# Antibody Fv design against a Luteibacter DUF2188 protein

The target is a DUF2188 domain-containing protein from an unclassified Luteibacter.

Target sequence (residues cited without a prefix): MTAVTIYVARPSTARGLWRMTTNGRAEQFHATEGEAMKAATWLARFLEDAGEEVVVKMEAADGHWEIMRS

Starting Fv (heavy chain H: and light chain L:, each numbered sequentially): VH: DVQLQESGPGLVKPSQSLSLTCSVTGYSITSGGAWNWIRQFPGNKLEWMGYILYDGETAYNPSLKNRVSITRDTSKNQFFLKLNSVTAEDTARYYCTRRYKGSAYWGQGTLVTVSA VL: DIVMTQSQKFMSTSVGDRVSITCKASQNVGSLLAWYQQKPGQSPKLLIYSASKRQTGVPDRFTGSGSGTDFTLTINNMKSEDLADYFCQQLNPKSSTFGAGTKLELK

All structures and binding effects described here are computed predictions, not laboratory measurements.

## 1. Round with H:R99->M and H:K101->R

With H:R99->M and H:K101->R, both in CDR-H3, predicted binding is stronger than for the starting design. H:R99 only grazes D49 and A50 on the target helix, whereas H:M99 rests against F46, a plausible gain for a flexible nonpolar side chain. Position H:101 keeps its backbone-to-backbone hydrogen bond with D49. The effects of the two changes cannot be separated, and both carry forward.

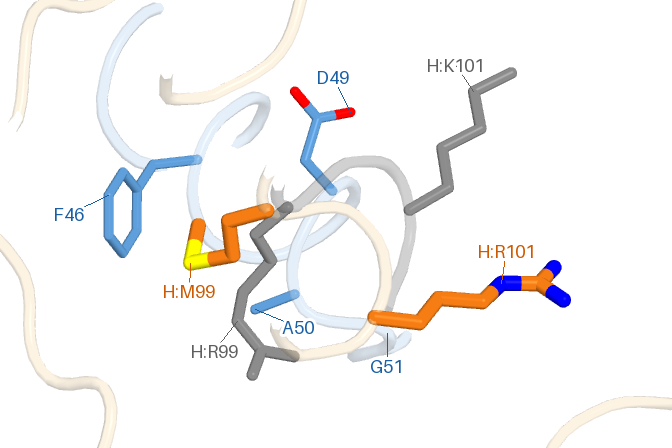
H:R99->M and H:K101->R near target F46, D49, A50 and G51, with the old binder overlaid on the new pose (old side chains gray, new ones orange, target residues blue). Each close-up shows one of several predicted models, with close polar atoms joined by dashes; the text follows the consensus of the predictions, so the two can differ.

## 2. Round with H:L53->I, L:L32->Y and L:Y49->Q

The combination of H:L53->I, L:L32->Y and L:Y49->Q comes out far behind in the prediction. In the best design so far, H:L53 of CDR-H2 lies against W42, L:L32 of CDR-L1 against L47 and E52, and the framework residue L:Y49 against G51. The variant cannot be placed reliably, so its contacts are unknown. Reshaping these packing surfaces together may spoil the fit, and the changes are dropped.

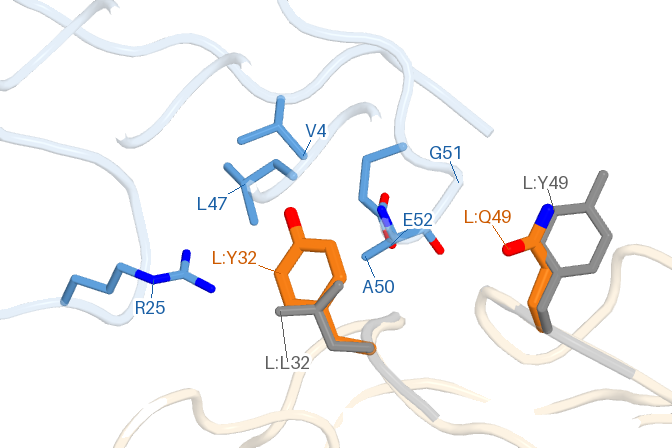
L:L32->Y and L:Y49->Q, overlaid on the earlier pose near target L47, G51 and E52.

## 3. Round with H:G33->D, H:R101->N and L:L32->Y

Computed binding goes down sharply with H:G33->D, H:R101->N and L:L32->Y, and no dependable pose emerges. Beforehand, H:G33 of CDR-H1 sits at the edge of D49, to which the H:R101 backbone is hydrogen bonded. An aspartate at H:33 could repel that acidic residue. L:L32->Y also appears in round 2, suggesting that tyrosine is too bulky beside L47 and E52, although it is never tested alone. None of these changes is kept.

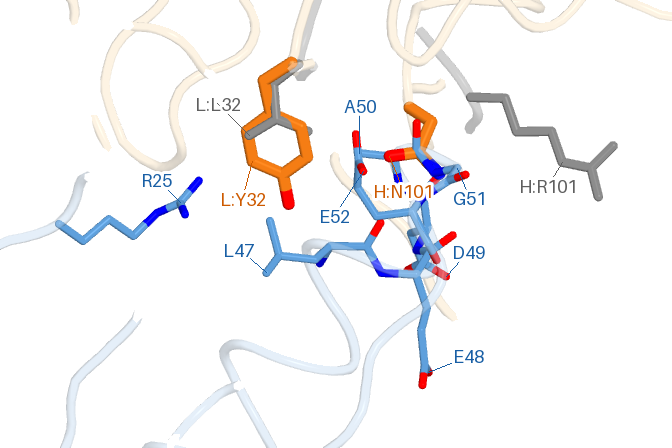
L:L32->Y and H:R101->N, overlaid on the earlier pose near target L47, D49 and E52.

## 4. Round with H:Y100->R and L:Q55->H

Pairing H:Y100->R in CDR-H3 with L:Q55->H in CDR-L2 makes predicted binding much weaker. H:Y100 has only marginal contact with D49, and L:Q55 has no lasting contact with the target. The variant has no trustworthy pose, and these sparse contacts do not explain so large a loss. The pair is discarded.

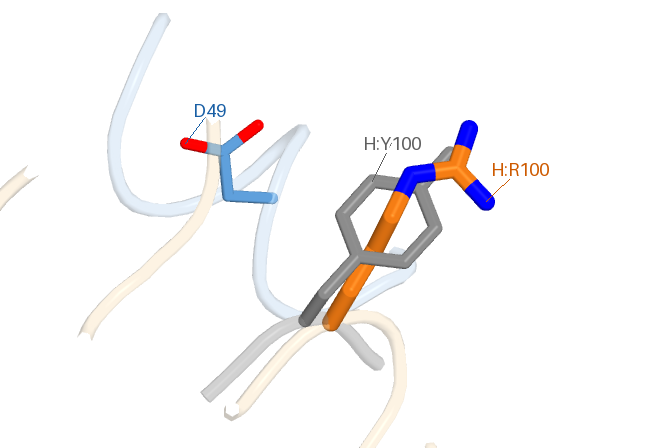
H:Y100->R beside target D49.

## 5. Round with H:E57->M and H:Y100->R

The variant carrying H:E57->M and H:Y100->R falls far behind the best design so far in the prediction. H:E57 of CDR-H2 leans on W42, but the new side chains cannot be assessed because the complex is too uncertain. H:Y100->R is shared with round 4 and may be poorly tolerated in this background, though each round includes another change. Neither change carries forward.

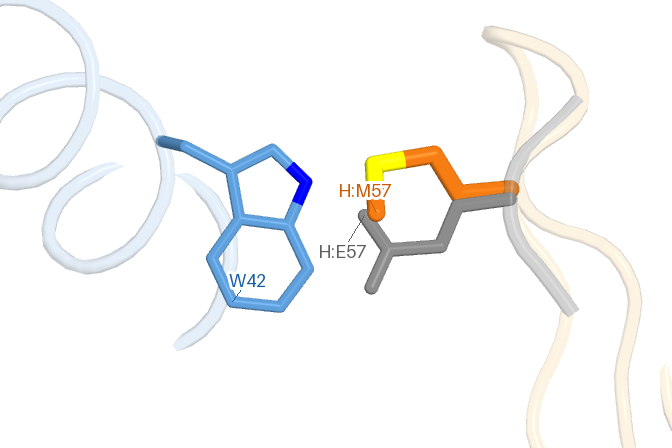
H:E57->M, overlaid on the earlier pose beside target W42.

## 6. Round with H:A34->L and L:G30->Y

Computed binding goes up with H:A34->L in CDR-H1 and L:G30->Y in CDR-L1. Neither original residue makes steady contact with the target. H:L34 reaches F46 and D49, while L:Y30 lies against G24 and the loop residue R25. H:M99 loses its contact with F46, so the leucine appears to take over the covering of that ring. Either larger side chain could help by burying more surface, and both enter the best design so far.

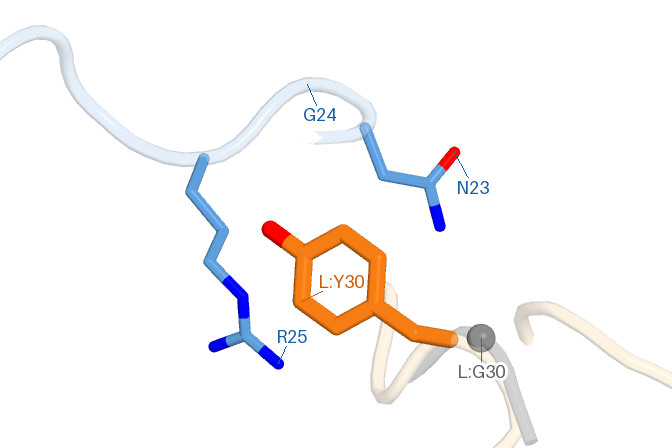
L:G30->Y beside target N23, G24 and R25.

## 7. Round with H:G102->H and L:Y30->V

With H:G102->H and L:Y30->V, the design comes out behind in the prediction. The backbone of H:G102 in CDR-H3 hydrogen bonds to the backbone of D49, whereas histidine holds no steady contact, perhaps because this loop needs glycine's small size and flexibility. L:V30 gives up G24 and R25 and merely brushes V4.

The heavy chain's other contacts also shift. H:Y54 loses its hydrogen bond to R45, and H:E57 loses both its hydrogen bond and its packing with W42. New contacts from the H:S31 backbone to R45, H:L53 to F46 and H:Y100 to D49 apparently do not compensate. The changes are dropped.

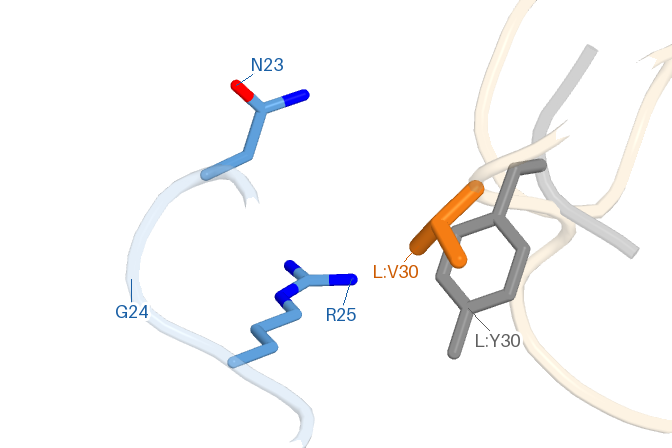
L:Y30->V beside target N23, G24 and R25.

## 8. Round with H:L53->F, H:Y100->R and L:Y30->G

Predicted binding is stronger after H:L53->F, H:Y100->R and L:Y30->G. H:L53 contacts W42, while the broader ring of H:F53 spans W42, R45 and F46, a helix face well suited to aromatic packing. H:R100 settles against D49, where its positive charge may be favorable, so this arginine is acceptable here despite rounds 4 and 5.

The gain comes even though L:G30 relinquishes G24 and R25 and H:E57 loses its hydrogen bond to W42, suggesting that those contacts are dispensable. All three changes carry forward.

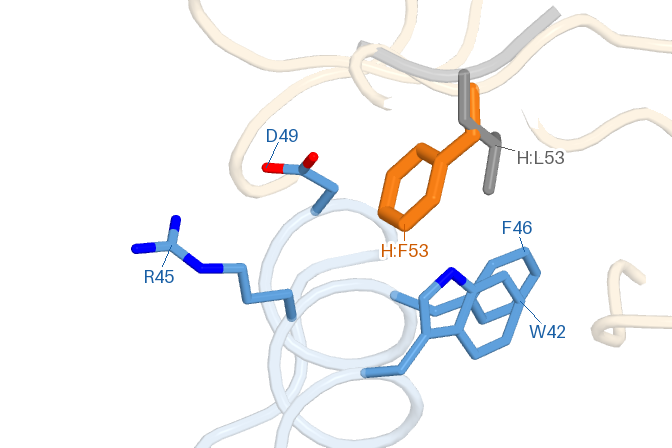
H:L53->F against target W42, R45, F46 and D49.

## 9. Round with L:S31->Y and L:Y49->D

L:S31->Y together with L:Y49->D sends computed binding steeply down. The originals hold the loop after the target helix: L:S31 of CDR-L1 hydrogen bonds to E52, and L:Y49 covers G51. No reliable pose is available for the variant. Tyrosine may be too long to reproduce the serine's bond, while aspartate removes a flat packing surface and adds negative charge near an acidic region. Both are discarded.

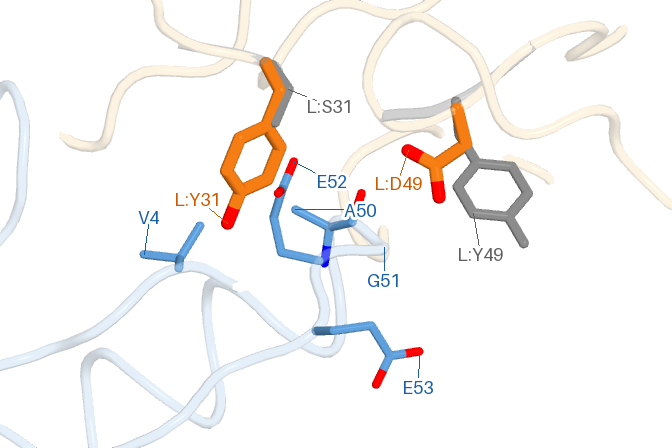
L:S31->Y and L:Y49->D, overlaid on the earlier pose near target G51, E52 and E53.

## 10. Round with H:M99->R and L:Q55->F

Predicted binding is essentially unchanged by H:M99->R and L:Q55->F. H:M99 now rests on A50, and arginine exchanges that packing for a hydrogen bond to the A50 backbone, which may be an even trade. Neither glutamine nor phenylalanine at L:55 engages the target steadily. The best design so far stands.

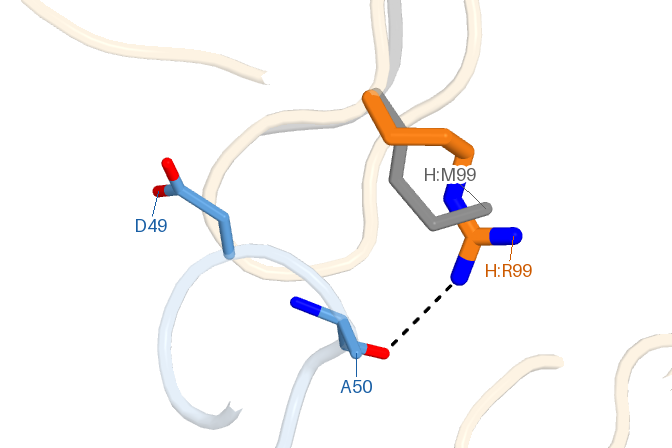
H:M99->R beside target D49 and A50.

## 11. Round with L:L32->F and L:L91->F

Introducing L:L32->F and L:L91->F leaves predicted binding weaker. L:F32 keeps the leucine's contacts with L47 and E52 and adds V4 and R25. In CDR-L3, L:F91 lies against F46 as the leucine does. The contacts alone do not explain the decline, though crowding by aromatic rings would agree with the L:L32->Y rounds. Both leucines stay.

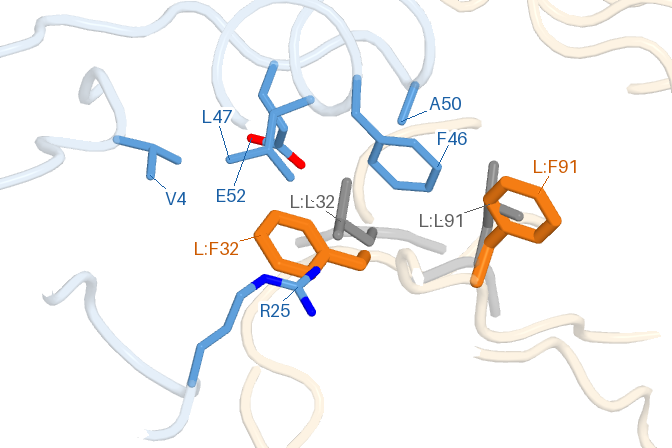
L:L32->F and L:L91->F among target V4, R25, F46, L47, A50 and E52.

## 12. Round with H:Y51->G, H:D55->N and L:Y49->T

The set H:Y51->G, H:D55->N and L:Y49->T comes out far behind in the prediction. In CDR-H2, glycine removes the H:Y51 ring from F46, and H:N55 only skims W42, to which H:D55 hydrogen bonds. L:T49 makes faint contact with A50 and G51 in place of tyrosine's packing over G51. H:E57 regains its hydrogen bond to W42, but this seems too little to offset losses on both chains. The set is dropped.

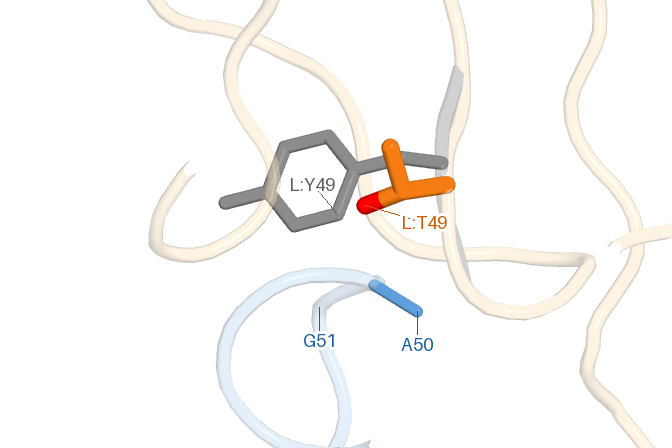
L:Y49->T beside target A50 and G51.

## 13. Round with H:E57->M and H:R101->K

Computed binding stays about level with H:E57->M and H:R101->K. Methionine lies against W42 as glutamate does, suggesting that this contact does not require a charge. H:K101 retains the backbone-to-backbone bond with D49, although a further backbone hydrogen bond to that residue disappears. Either long basic side chain seems acceptable there. The best design so far is retained.

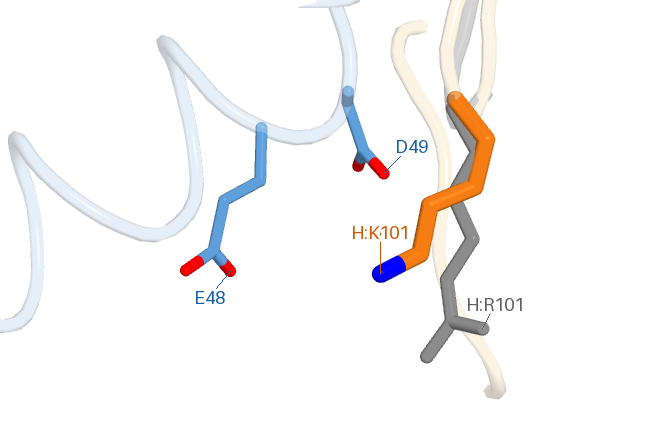
H:R101->K beside target E48 and D49.

## 14. Round with H:D55->N and L:L91->D

With H:D55->N and L:L91->D, predicted binding is far weaker and the pose is unresolved. Asparagine is probably a poorer hydrogen bond acceptor for the W42 ring than aspartate, consistent with round 12. L:D91 would put a charge where leucine meets the nonpolar F46. Either could account for the loss, and neither is kept.

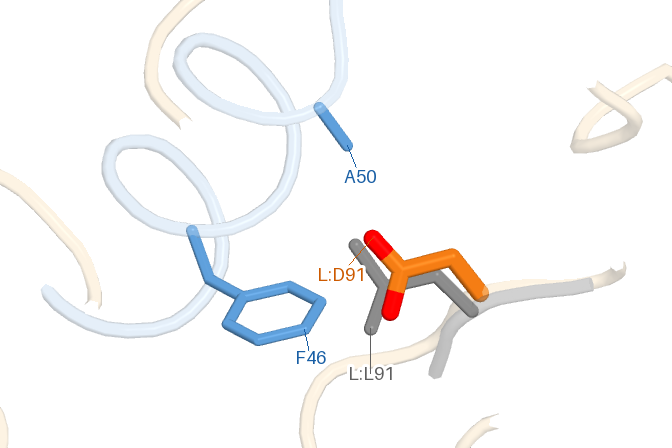
L:L91->D, overlaid on the earlier pose near target F46 and A50.

## 15. Round with H:F53->L and H:D55->E

Computed binding goes down with H:F53->L and H:D55->E. Leucine keeps the contact with R45 but loses W42 and F46, and the longer glutamate lies against R45 instead of hydrogen bonding to W42. H:E57 gains a salt bridge with R45, while contacts from H:R100 to D49, L:L91 to F46 and L:P93 to W42 disappear. The salt bridge appears not to repay the looser hold on the aromatic residues, and the changes are dropped.

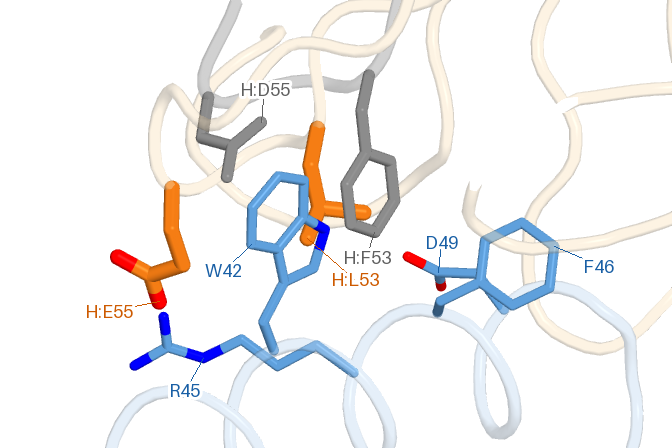
H:F53->L and H:D55->E near target W42, R45, F46 and D49.

## Final design and target preferences

The best design overall is the one from round 8: VH: DVQLQESGPGLVKPSQSLSLTCSVTGYSITSGGLWNWIRQFPGNKLEWMGYIFYDGETAYNPSLKNRVSITRDTSKNQFFLKLNSVTAEDTARYYCTRMRRGSAYWGQGTLVTVSA VL: DIVMTQSQKFMSTSVGDRVSITCKASQNVGSLLAWYQQKPGQSPKLLIYSASKRQTGVPDRFTGSGSGTDFTLTINNMKSEDLADYFCQQLNPKSSTFGAGTKLELK

It carries H:A34->L, H:L53->F, H:R99->M, H:Y100->R and H:K101->R, with the light chain back at its starting sequence. Its predicted binding is much stronger than that of the start, and the modelled interface is moderately confident.

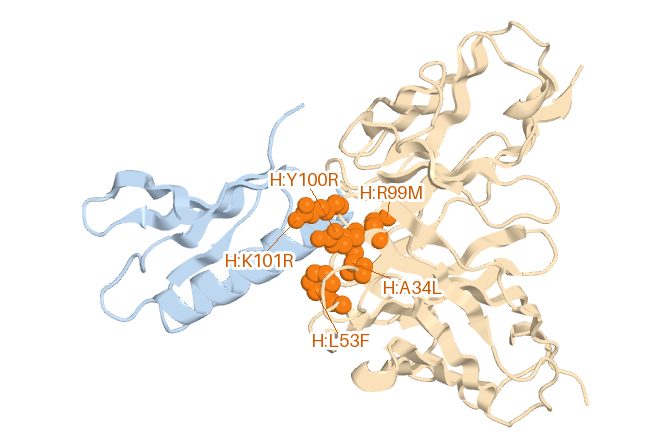
The final complex, with the target pale blue, the binder pale orange and side chains that differ from the start as orange spheres.

The predictions favor nonpolar and aromatic cover for the helix face formed by W42, R45 and F46, supplied by H:L34, H:Y51, H:F53, H:Y54, L:L91 and L:P93. Hydrogen bonds from H:D55 to W42 and H:Y54 to R45 complete this patch. At D49, they favor backbone hydrogen bonds from H:G33, H:R101 and H:G102, with glycines retained and basic side chains nearby. Around L47, G51 and E52, they favor leucine at L:32, tyrosine at L:49, short hydrogen bond donors at L:S31 and L:S50, and L:K53 reaching M1 and the G51 backbone. Positions H:57, H:99 and L:30 appear more tolerant.

Because every round combines changes, the cautions are inferences. The predictions argue against new acidic side chains near F46, D49 or G51, aromatic bulk at L:31 or L:32, a larger residue at H:102, replacing H:D55, and removing the rings at H:51, H:53 or L:49.